# Mutating a nanobody against ribosomal protein bS6

The target is small ribosomal subunit protein bS6 from Campylobacterales: MSRIRHYETMFIVKPTLSDEETVAQIELVKTNIEKNGGEIVACDDMGSRPLAYEIDKHKRGHYYIAYFKAPTEAILELERNYRINENIIRFIFIKYENNREMGAYNNMCEVALKKAAK

The starting binder is a nanobody: QVQLVESGGGLVQAGGSLRLSCTASGRTLSDYYVAWFRQAPGKERDRVSAIIFADGIAWYHDSVKGRFTISRDNAKNTVYLQMNSLKPEDTAVYYCAAPRWSGRSTVLKYDYWGQGTQVTVSS

Here is the predicted structure of the unmutated complex.
């Protein structure tokens, strides 16, 4: 059954890419979400930020967040897409369901949308 | 059953510092994604910071970047939020939240939430 659920994905692009290459990686992630029946709700380009400690000799990474809706089965394919992408050094998916979680989700989406409009 | 307990809140003057702690009972936090949220009166919860997996990748909301630091002490089974240069707009109840460990390649959920600790920053 293709149930639509609310998700967040946070991913970190390795810092050695050019600005253009970084945008291409972000667009690839968004395209993969859409190809798997997802709809982007909001995005947050958090920019370069320090890692808590080094990953593969990198002390920084480019953090990006996408808030999206998708059928539950899409997540396995999106996870596979991340795992094969050498330019993505870390990723997570977070699912939001109950009222408390959805309140926080909607607030985070609103903040991200306001940031992007500026 | 896992219980998360926040501590370290209180009243502080603007410009001051506080260190919040989130301690898990019954299980270790070493494999958990842990996030700090805050909720000001009349508002929904906002994610302030998170630490991902045992490898400790940290995320910060822009409003606290450079002022707050999340860290983990595995020996104490505790995640900390060091809050420096506090402002009145940081006033909120602070919650820690973490997922259940499943061992599968699956999506994270905030299965566990603490009761919260009040932080009040006076001007």
């Amino acid at each position: 059954m293709s149930r639509i659920r609310h998700y967040e994905t946070m991913f970190i692009v390795k810092p050695t890419l050019s600005d253009e290459e970084t945008v291409a990686q972000i667009e690839l992630v968004k395209t993969n979400i859409e190809k798997n029946g997802g709809e982007i709700v909001a995005c947050d380009d958090m920019g370069s930020r320090p890692l808590a400690y080094e990953i593969d000799k990198h002390k920084r990474g480019h953090y990006y967040i996408a808030y999206f809706k998708a059928p539950t089965e899409a997540i396995l394919e999106l996870e596979r897409n991340y795992r094969i992408n050498e330019n993505i050094i870390r990723f997570i998916f977070i699912k939001y369901e109950n009222n408390r979680e959805m309140g926080a989700y909607n607030n985070m989406c609103e903040v991200a949308l306001k940031k992007a409009a500026k | 059953q896992v219980q998360l307990v926040e501590s370290g809140g209180g009243l502080v003057q603007a410009g001051g510092s506080l260190r919040l702690s989130c301690t898990a009972s019954g299980r270790t936090l070493s494999d958990y994604y842990v996030a700090w949220f805050r909720q000001a009166p009349g508002k929904e919860r906002d994610r302030v910071s998170a630490i991902i997996f045992a490898d400790g990748i940290a995320w910060y909301h822009d409003s606290v970047k450079g002022r707050f630091t999340i860290s983990r002490d595995n020996a104490k089974n505790t995640v900390y939020l060091q809050m420096n240069s506090l402002k009145p707009e940081d006033t909120a109840v602070y919650y820690c939240a973490a997922p259940r460990w499943s061992g599968r390649s699956t999506v994270l959920k905030y299965d566990y939430w603490g009761q919260g600790t009040q932080v009040t920053v006076s001007s």

The target's site centres on strands bearing hydrophobic M10, I12, I92, F93 and I94, alongside charged R90 and K95. Helices add I75, E79 and E101, and loops add L51 and E97. Numbering is sequential along each chain, not by an antibody scheme. All structures and outcomes here are computed rather than measured.

## T106A/V107D/Y110W

Problem: How do these three CDR3 mutations affect the starting design?

Solution: They are predicted to strengthen binding, and the mutant becomes the working design. A106 meets target I75, where threonine had no steady partner. D107 trades valine's packing on target Y7, I75 and F93 for a salt bridge with K95. W110 keeps tyrosine's contacts with target I94 and Y96. No single mutation can be credited.

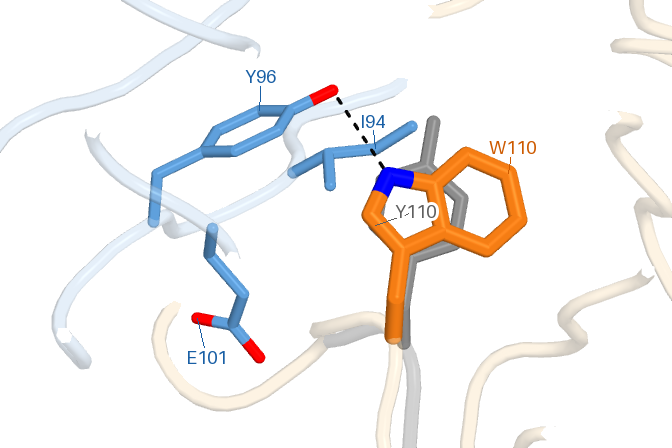
Y110W beside target I94, Y96 and E101, with the old side chain gray, the new orange and target residues blue. Here and below, any dashes link polar atoms that lie close in one sampled model; the description keeps to bonds found in a majority of the models.

## Y33F/A54S/K109W

Problem: What happens when CDR1 loses a hydroxyl, CDR2 gains one and CDR3 swaps lysine for tryptophan?

Solution: Binding is predicted to weaken greatly, and no reliable complex emerges. Previously, Y33 touched target I92, K109 lay against target K95 and E97, and A54 had no steady partner. Tryptophan may suit those charged surroundings poorly.

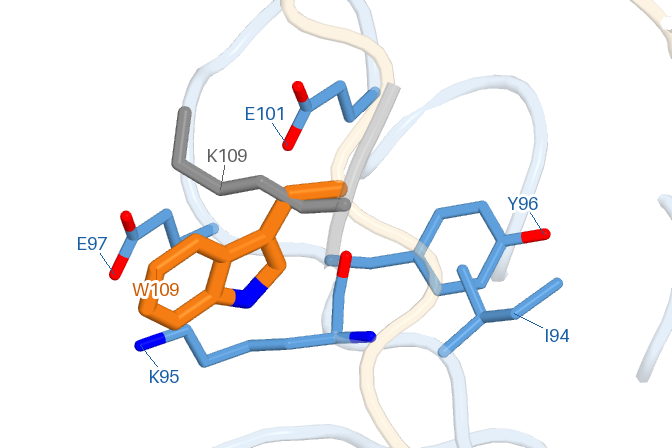
K109W overlaid on the earlier pose, near target K95, E97 and E101.

## Y33L/I57L

Problem: What does leucine do at these CDR1 and CDR2 positions?

Solution: The pair is predicted to weaken binding sharply. Y33 rested on target I92 and I57 on target Y63. Leucine is also hydrophobic, so shape may matter, but the mutant cannot be placed confidently enough to tell.

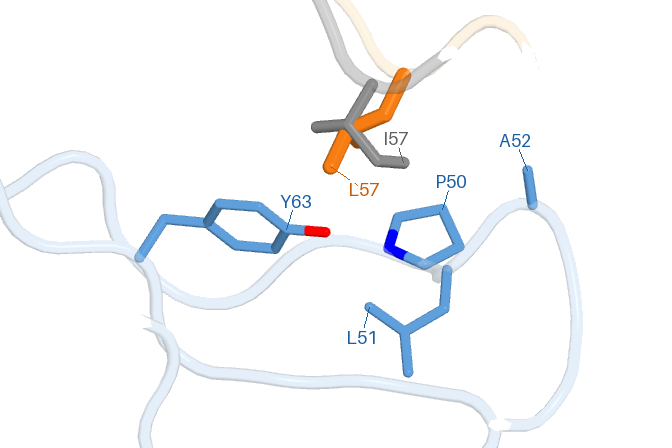
I57L overlaid on the earlier pose, near target L51 and Y63.

## I57L/P99A

Problem: What if I57L instead accompanies replacement of a CDR3 proline?

Solution: A large weakening is again predicted. L57 keeps target Y63 and adds M10, while A99 grazes target I94, where proline had no steady contact. Binder F53 loses target M10, I12 and R90, suggesting that leucine's different branching disturbs CDR2 packing.

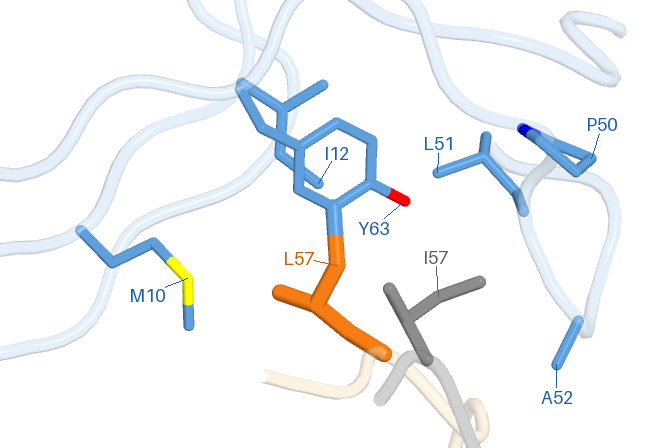
I57L among target M10, I12, L51 and Y63.

## Y33N/L108W

Problem: How does a small polar CDR1 residue fare alongside a bulkier CDR3 residue?

Solution: This mutant is predicted to bind far more weakly, with no dependable pose. Both original residues touched target I92, and L108 shared a backbone hydrogen bond with target K95. Asparagine may sacrifice packing, and tryptophan may crowd that backbone pairing.

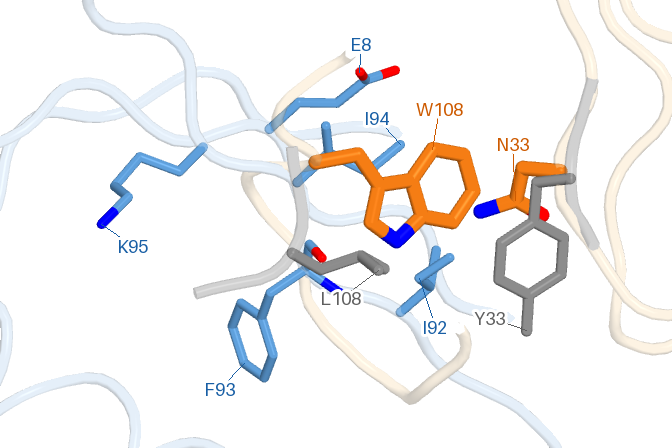
Y33N/L108W overlaid on the earlier pose, near target I92, F93 and K95.

## Y33L/F53M/L108G

Problem: What follows from replacing aromatic rings in CDR1 and CDR2 and removing a CDR3 side chain?

Solution: Predicted binding weakens greatly, and the mutant's placement is uncertain. All three original residues touched target I92, with F53 also covering target M10, I12, R90 and F91. Reduced hydrophobic coverage is a plausible cause.

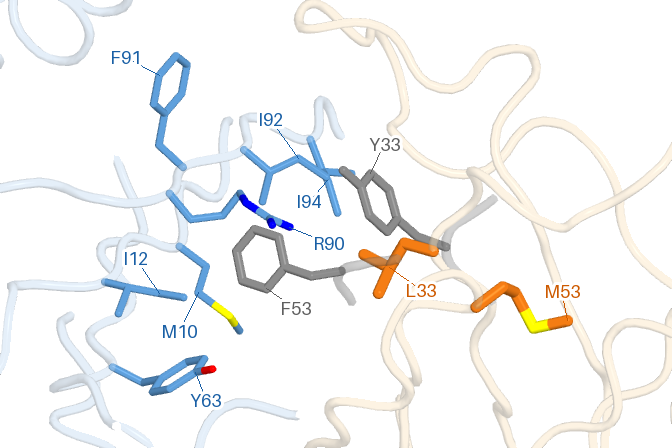
Y33L/F53M overlaid on the earlier pose, near target M10, I12 and I92.

## Y33I/W59I/W110M

Problem: What if one aromatic residue in each CDR becomes aliphatic?

Solution: The trio is predicted to weaken binding severely, leaving no trustworthy pose. Y33 covered target I92, W59 target M46 and M108, and W110 target I94 and Y96. Smaller side chains may not span these surfaces, and methionine's cannot reproduce tryptophan's hydrogen bonding.

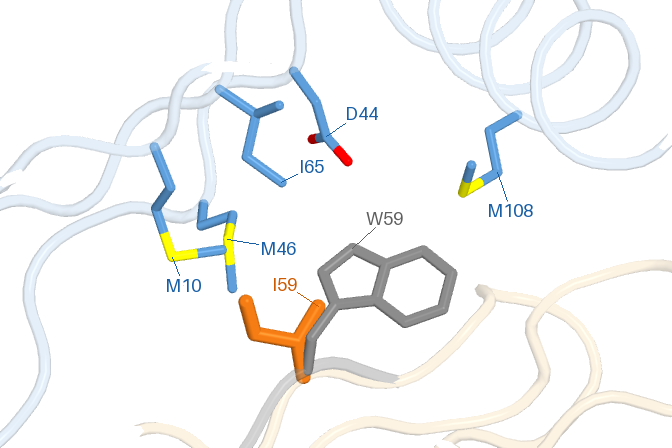
W59I overlaid on the earlier pose, near target M10, M46 and M108.

## Y33V/D107Y/W110R

Problem: What is the effect of shrinking CDR1 position 33 while making CDR3 more positive?

Solution: Much weaker binding is predicted, and the pose shifts. V33 still reaches target I92, but Y107 only brushes target K95, losing the salt bridge. R110 finds no lasting partner, suggesting that arginine substitutes poorly for a ring against target I94 and Y96.

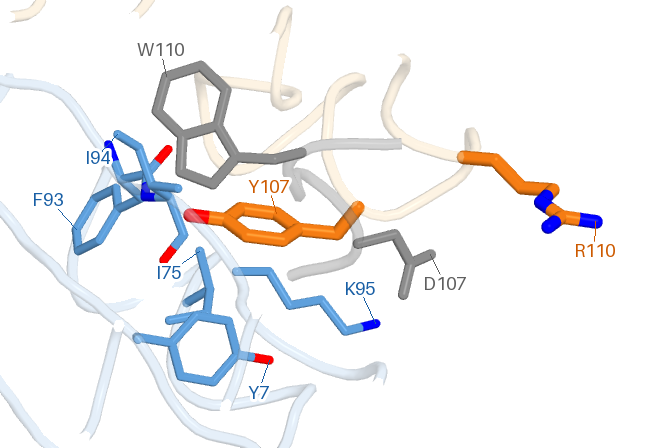
D107Y/W110R near target I94 and K95, with the old binder overlaid on the new pose.

## Y33L/P99A

Problem: What happens when these CDR1 and CDR3 mutations are paired with each other?

Solution: Together they are predicted to strengthen binding, and both join the working design. Position 33 moves from target I92 to I94, while A99 has no steady contact. Binder I57 gains target I55 and R90. Each mutation fared badly with I57L, which now looks the likelier cause of those setbacks.

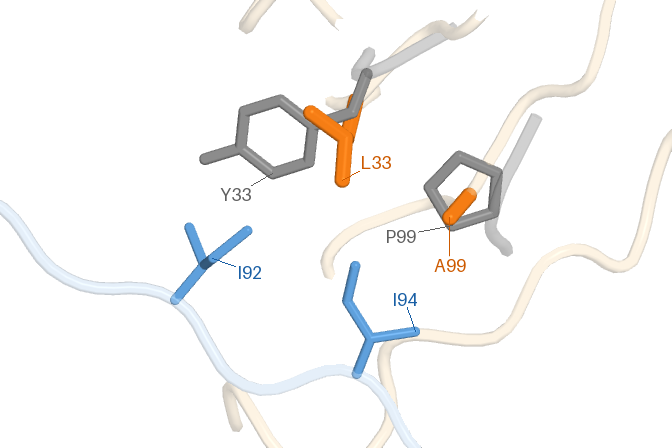
Y33L/P99A beside target I92 and I94.

## W101R/A106P

Problem: How do an added positive charge and a proline affect CDR3?

Solution: Binding is predicted to strengthen, so both are carried forward. R101 exchanges tryptophan's packing on target I92 for a salt bridge with E79, despite the target's similarly charged R83 nearby. P106 extends alanine's contact with target I75 to L76 and E79. Both may help anchor CDR3 on this helix.

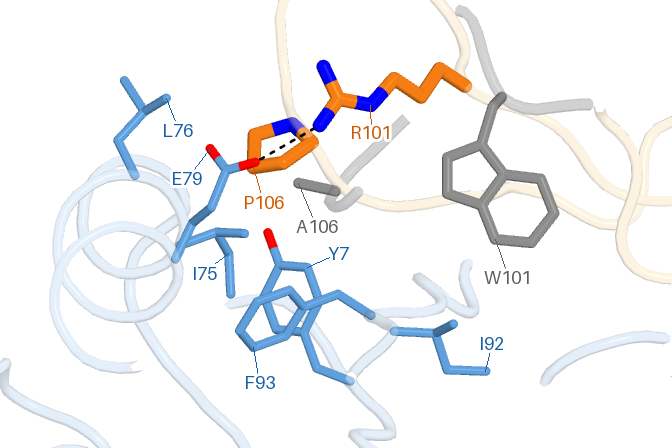
W101R/A106P beside target I75, L76, E79 and I92.

## D107L/W110Y

Problem: What if CDR3 position 107 turns hydrophobic and position 110 reverts to tyrosine?

Solution: Predicted binding is about the same, and the working design stays. L107 loses the salt bridge with target K95 but adds packing on I75. Y110 still covers target I94 and Y96, without the hydrogen bond. Extra packing may offset the lost polar contacts.

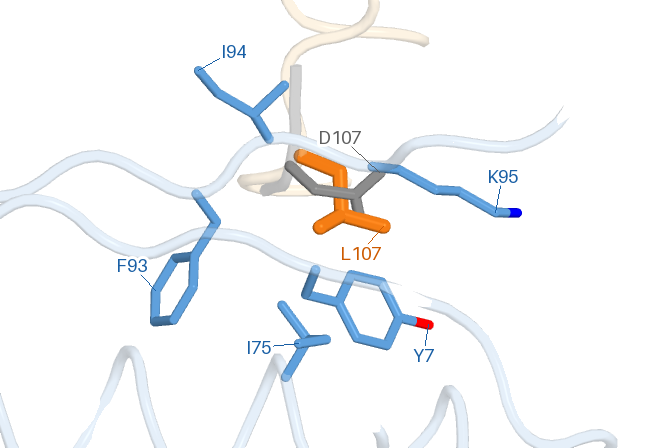
D107L among target Y7, I75, F93 and K95.

## I57M/R101Y

Problem: How does an unbranched CDR2 side chain fare with a CDR3 tyrosine?

Solution: These mutations are predicted to weaken binding greatly. M57 keeps target I12 and Y63 but loses L51, I55 and R90. Y101 gives up the salt bridge with target E79 for packing on I92 and a hydrogen bond to R90. Either loss could contribute.

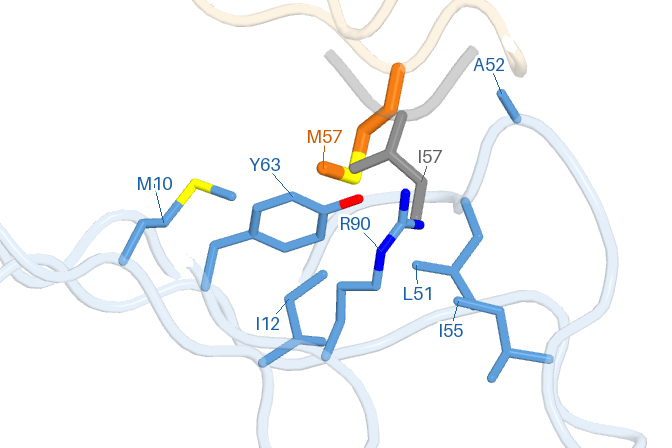
I57M among target I12, L51, I55, Y63 and R90.

## R101Y/K109N

Problem: What happens when two positive CDR3 residues become neutral?

Solution: Weaker binding is predicted. Y101 rests on target I92 and N109 hydrogen-bonds to the backbone of target K95. These contacts apparently do not repay the lost salt bridges with target E79, E97 and E101.

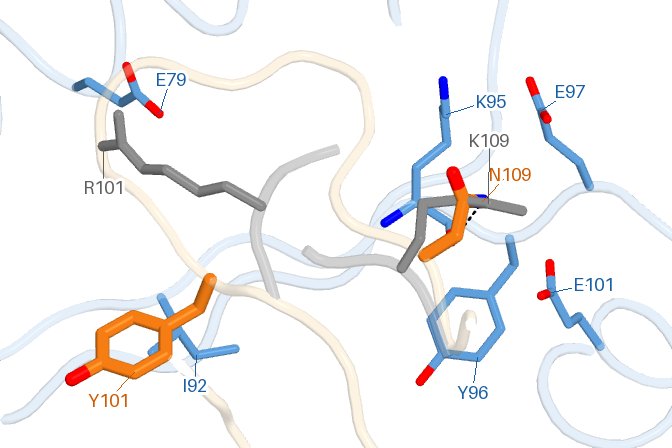
R101Y/K109N near target E79, I92, K95, E97 and E101.

## D107V/K109R

Problem: What if CDR3 position 107 returns to valine while position 109 takes another positive residue?

Solution: Little change in binding is predicted, and neither mutation is kept. V107 loses the salt bridge with target K95 but reaches I75 and I94. R109 sits near the positive charge of target K95 yet preserves the bridges to E97 and E101, suggesting that either basic residue serves.

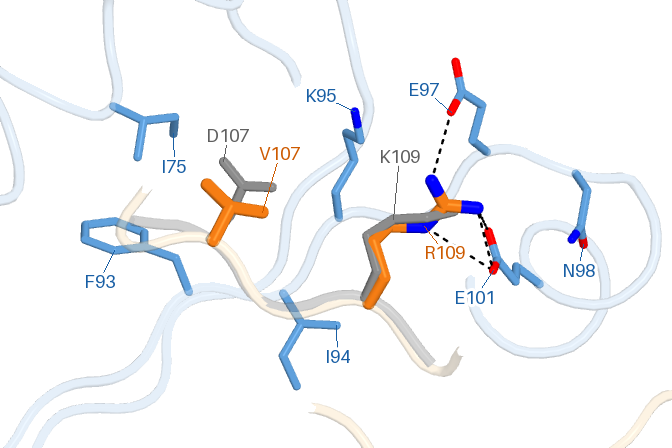
D107V/K109R near target I75, K95, E97 and E101.

## R101S/P106V/K109T

Problem: How does CDR3 respond to two short hydroxyl side chains and valine in place of proline?

Solution: The combination is predicted to weaken binding. S101 has no stable partner, and T109 retains only target K95. V106 keeps target I75 and E79 while swapping L76 for F93. The missing salt bridges to the target's glutamates again offer a likely explanation.

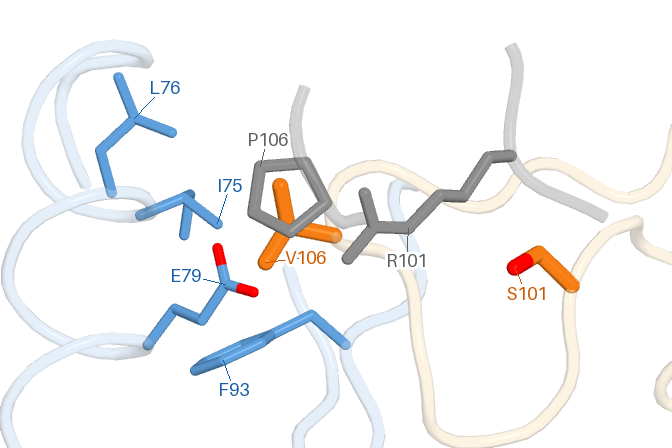
R101S/P106V beside target I75, L76, E79 and F93.

## What this target wants from a binder

The best design carries Y33L/P99A/W101R/T106P/V107D/Y110W and is predicted to bind far more strongly than the start: QVQLVESGGGLVQAGGSLRLSCTASGRTLSDYLVAWFRQAPGKERDRVSAIIFADGIAWYHDSVKGRFTISRDNAKNTVYLQMNSLKPEDTAVYYCAAARRSGRSPDLKWDYWGQGTQVTVSS

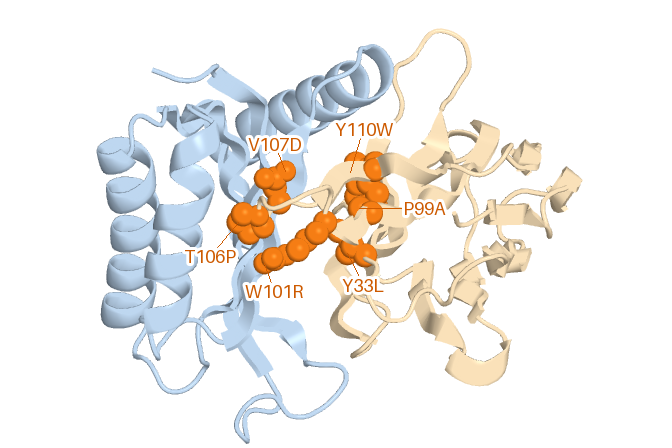
The final complex, with the target pale blue, the binder pale orange and side chains that differ from the start as orange spheres.

The predictions favor hydrophobic coverage of the target's strands: binder L33 on target I94, I57 on target I12 and Y63, W59 on target M10, M46 and I92, and an aromatic residue at 110 on target I94 and Y96. Binder L108 pairs its backbone with target F93 and K95.

Around that core, they favor positive residues at binder 101 and 109, facing target E79 and E97/E101 respectively, with binder P106 against the helix. Position 107 appears to accept either aspartate for a salt bridge or an aliphatic residue for packing.

They argue against replacing binder I57 with leucine or methionine, greatly resizing L108, removing the rings at 59 and 110, or neutralizing 101 and 109. Because every mutant combines mutations, these individual preferences remain inferences.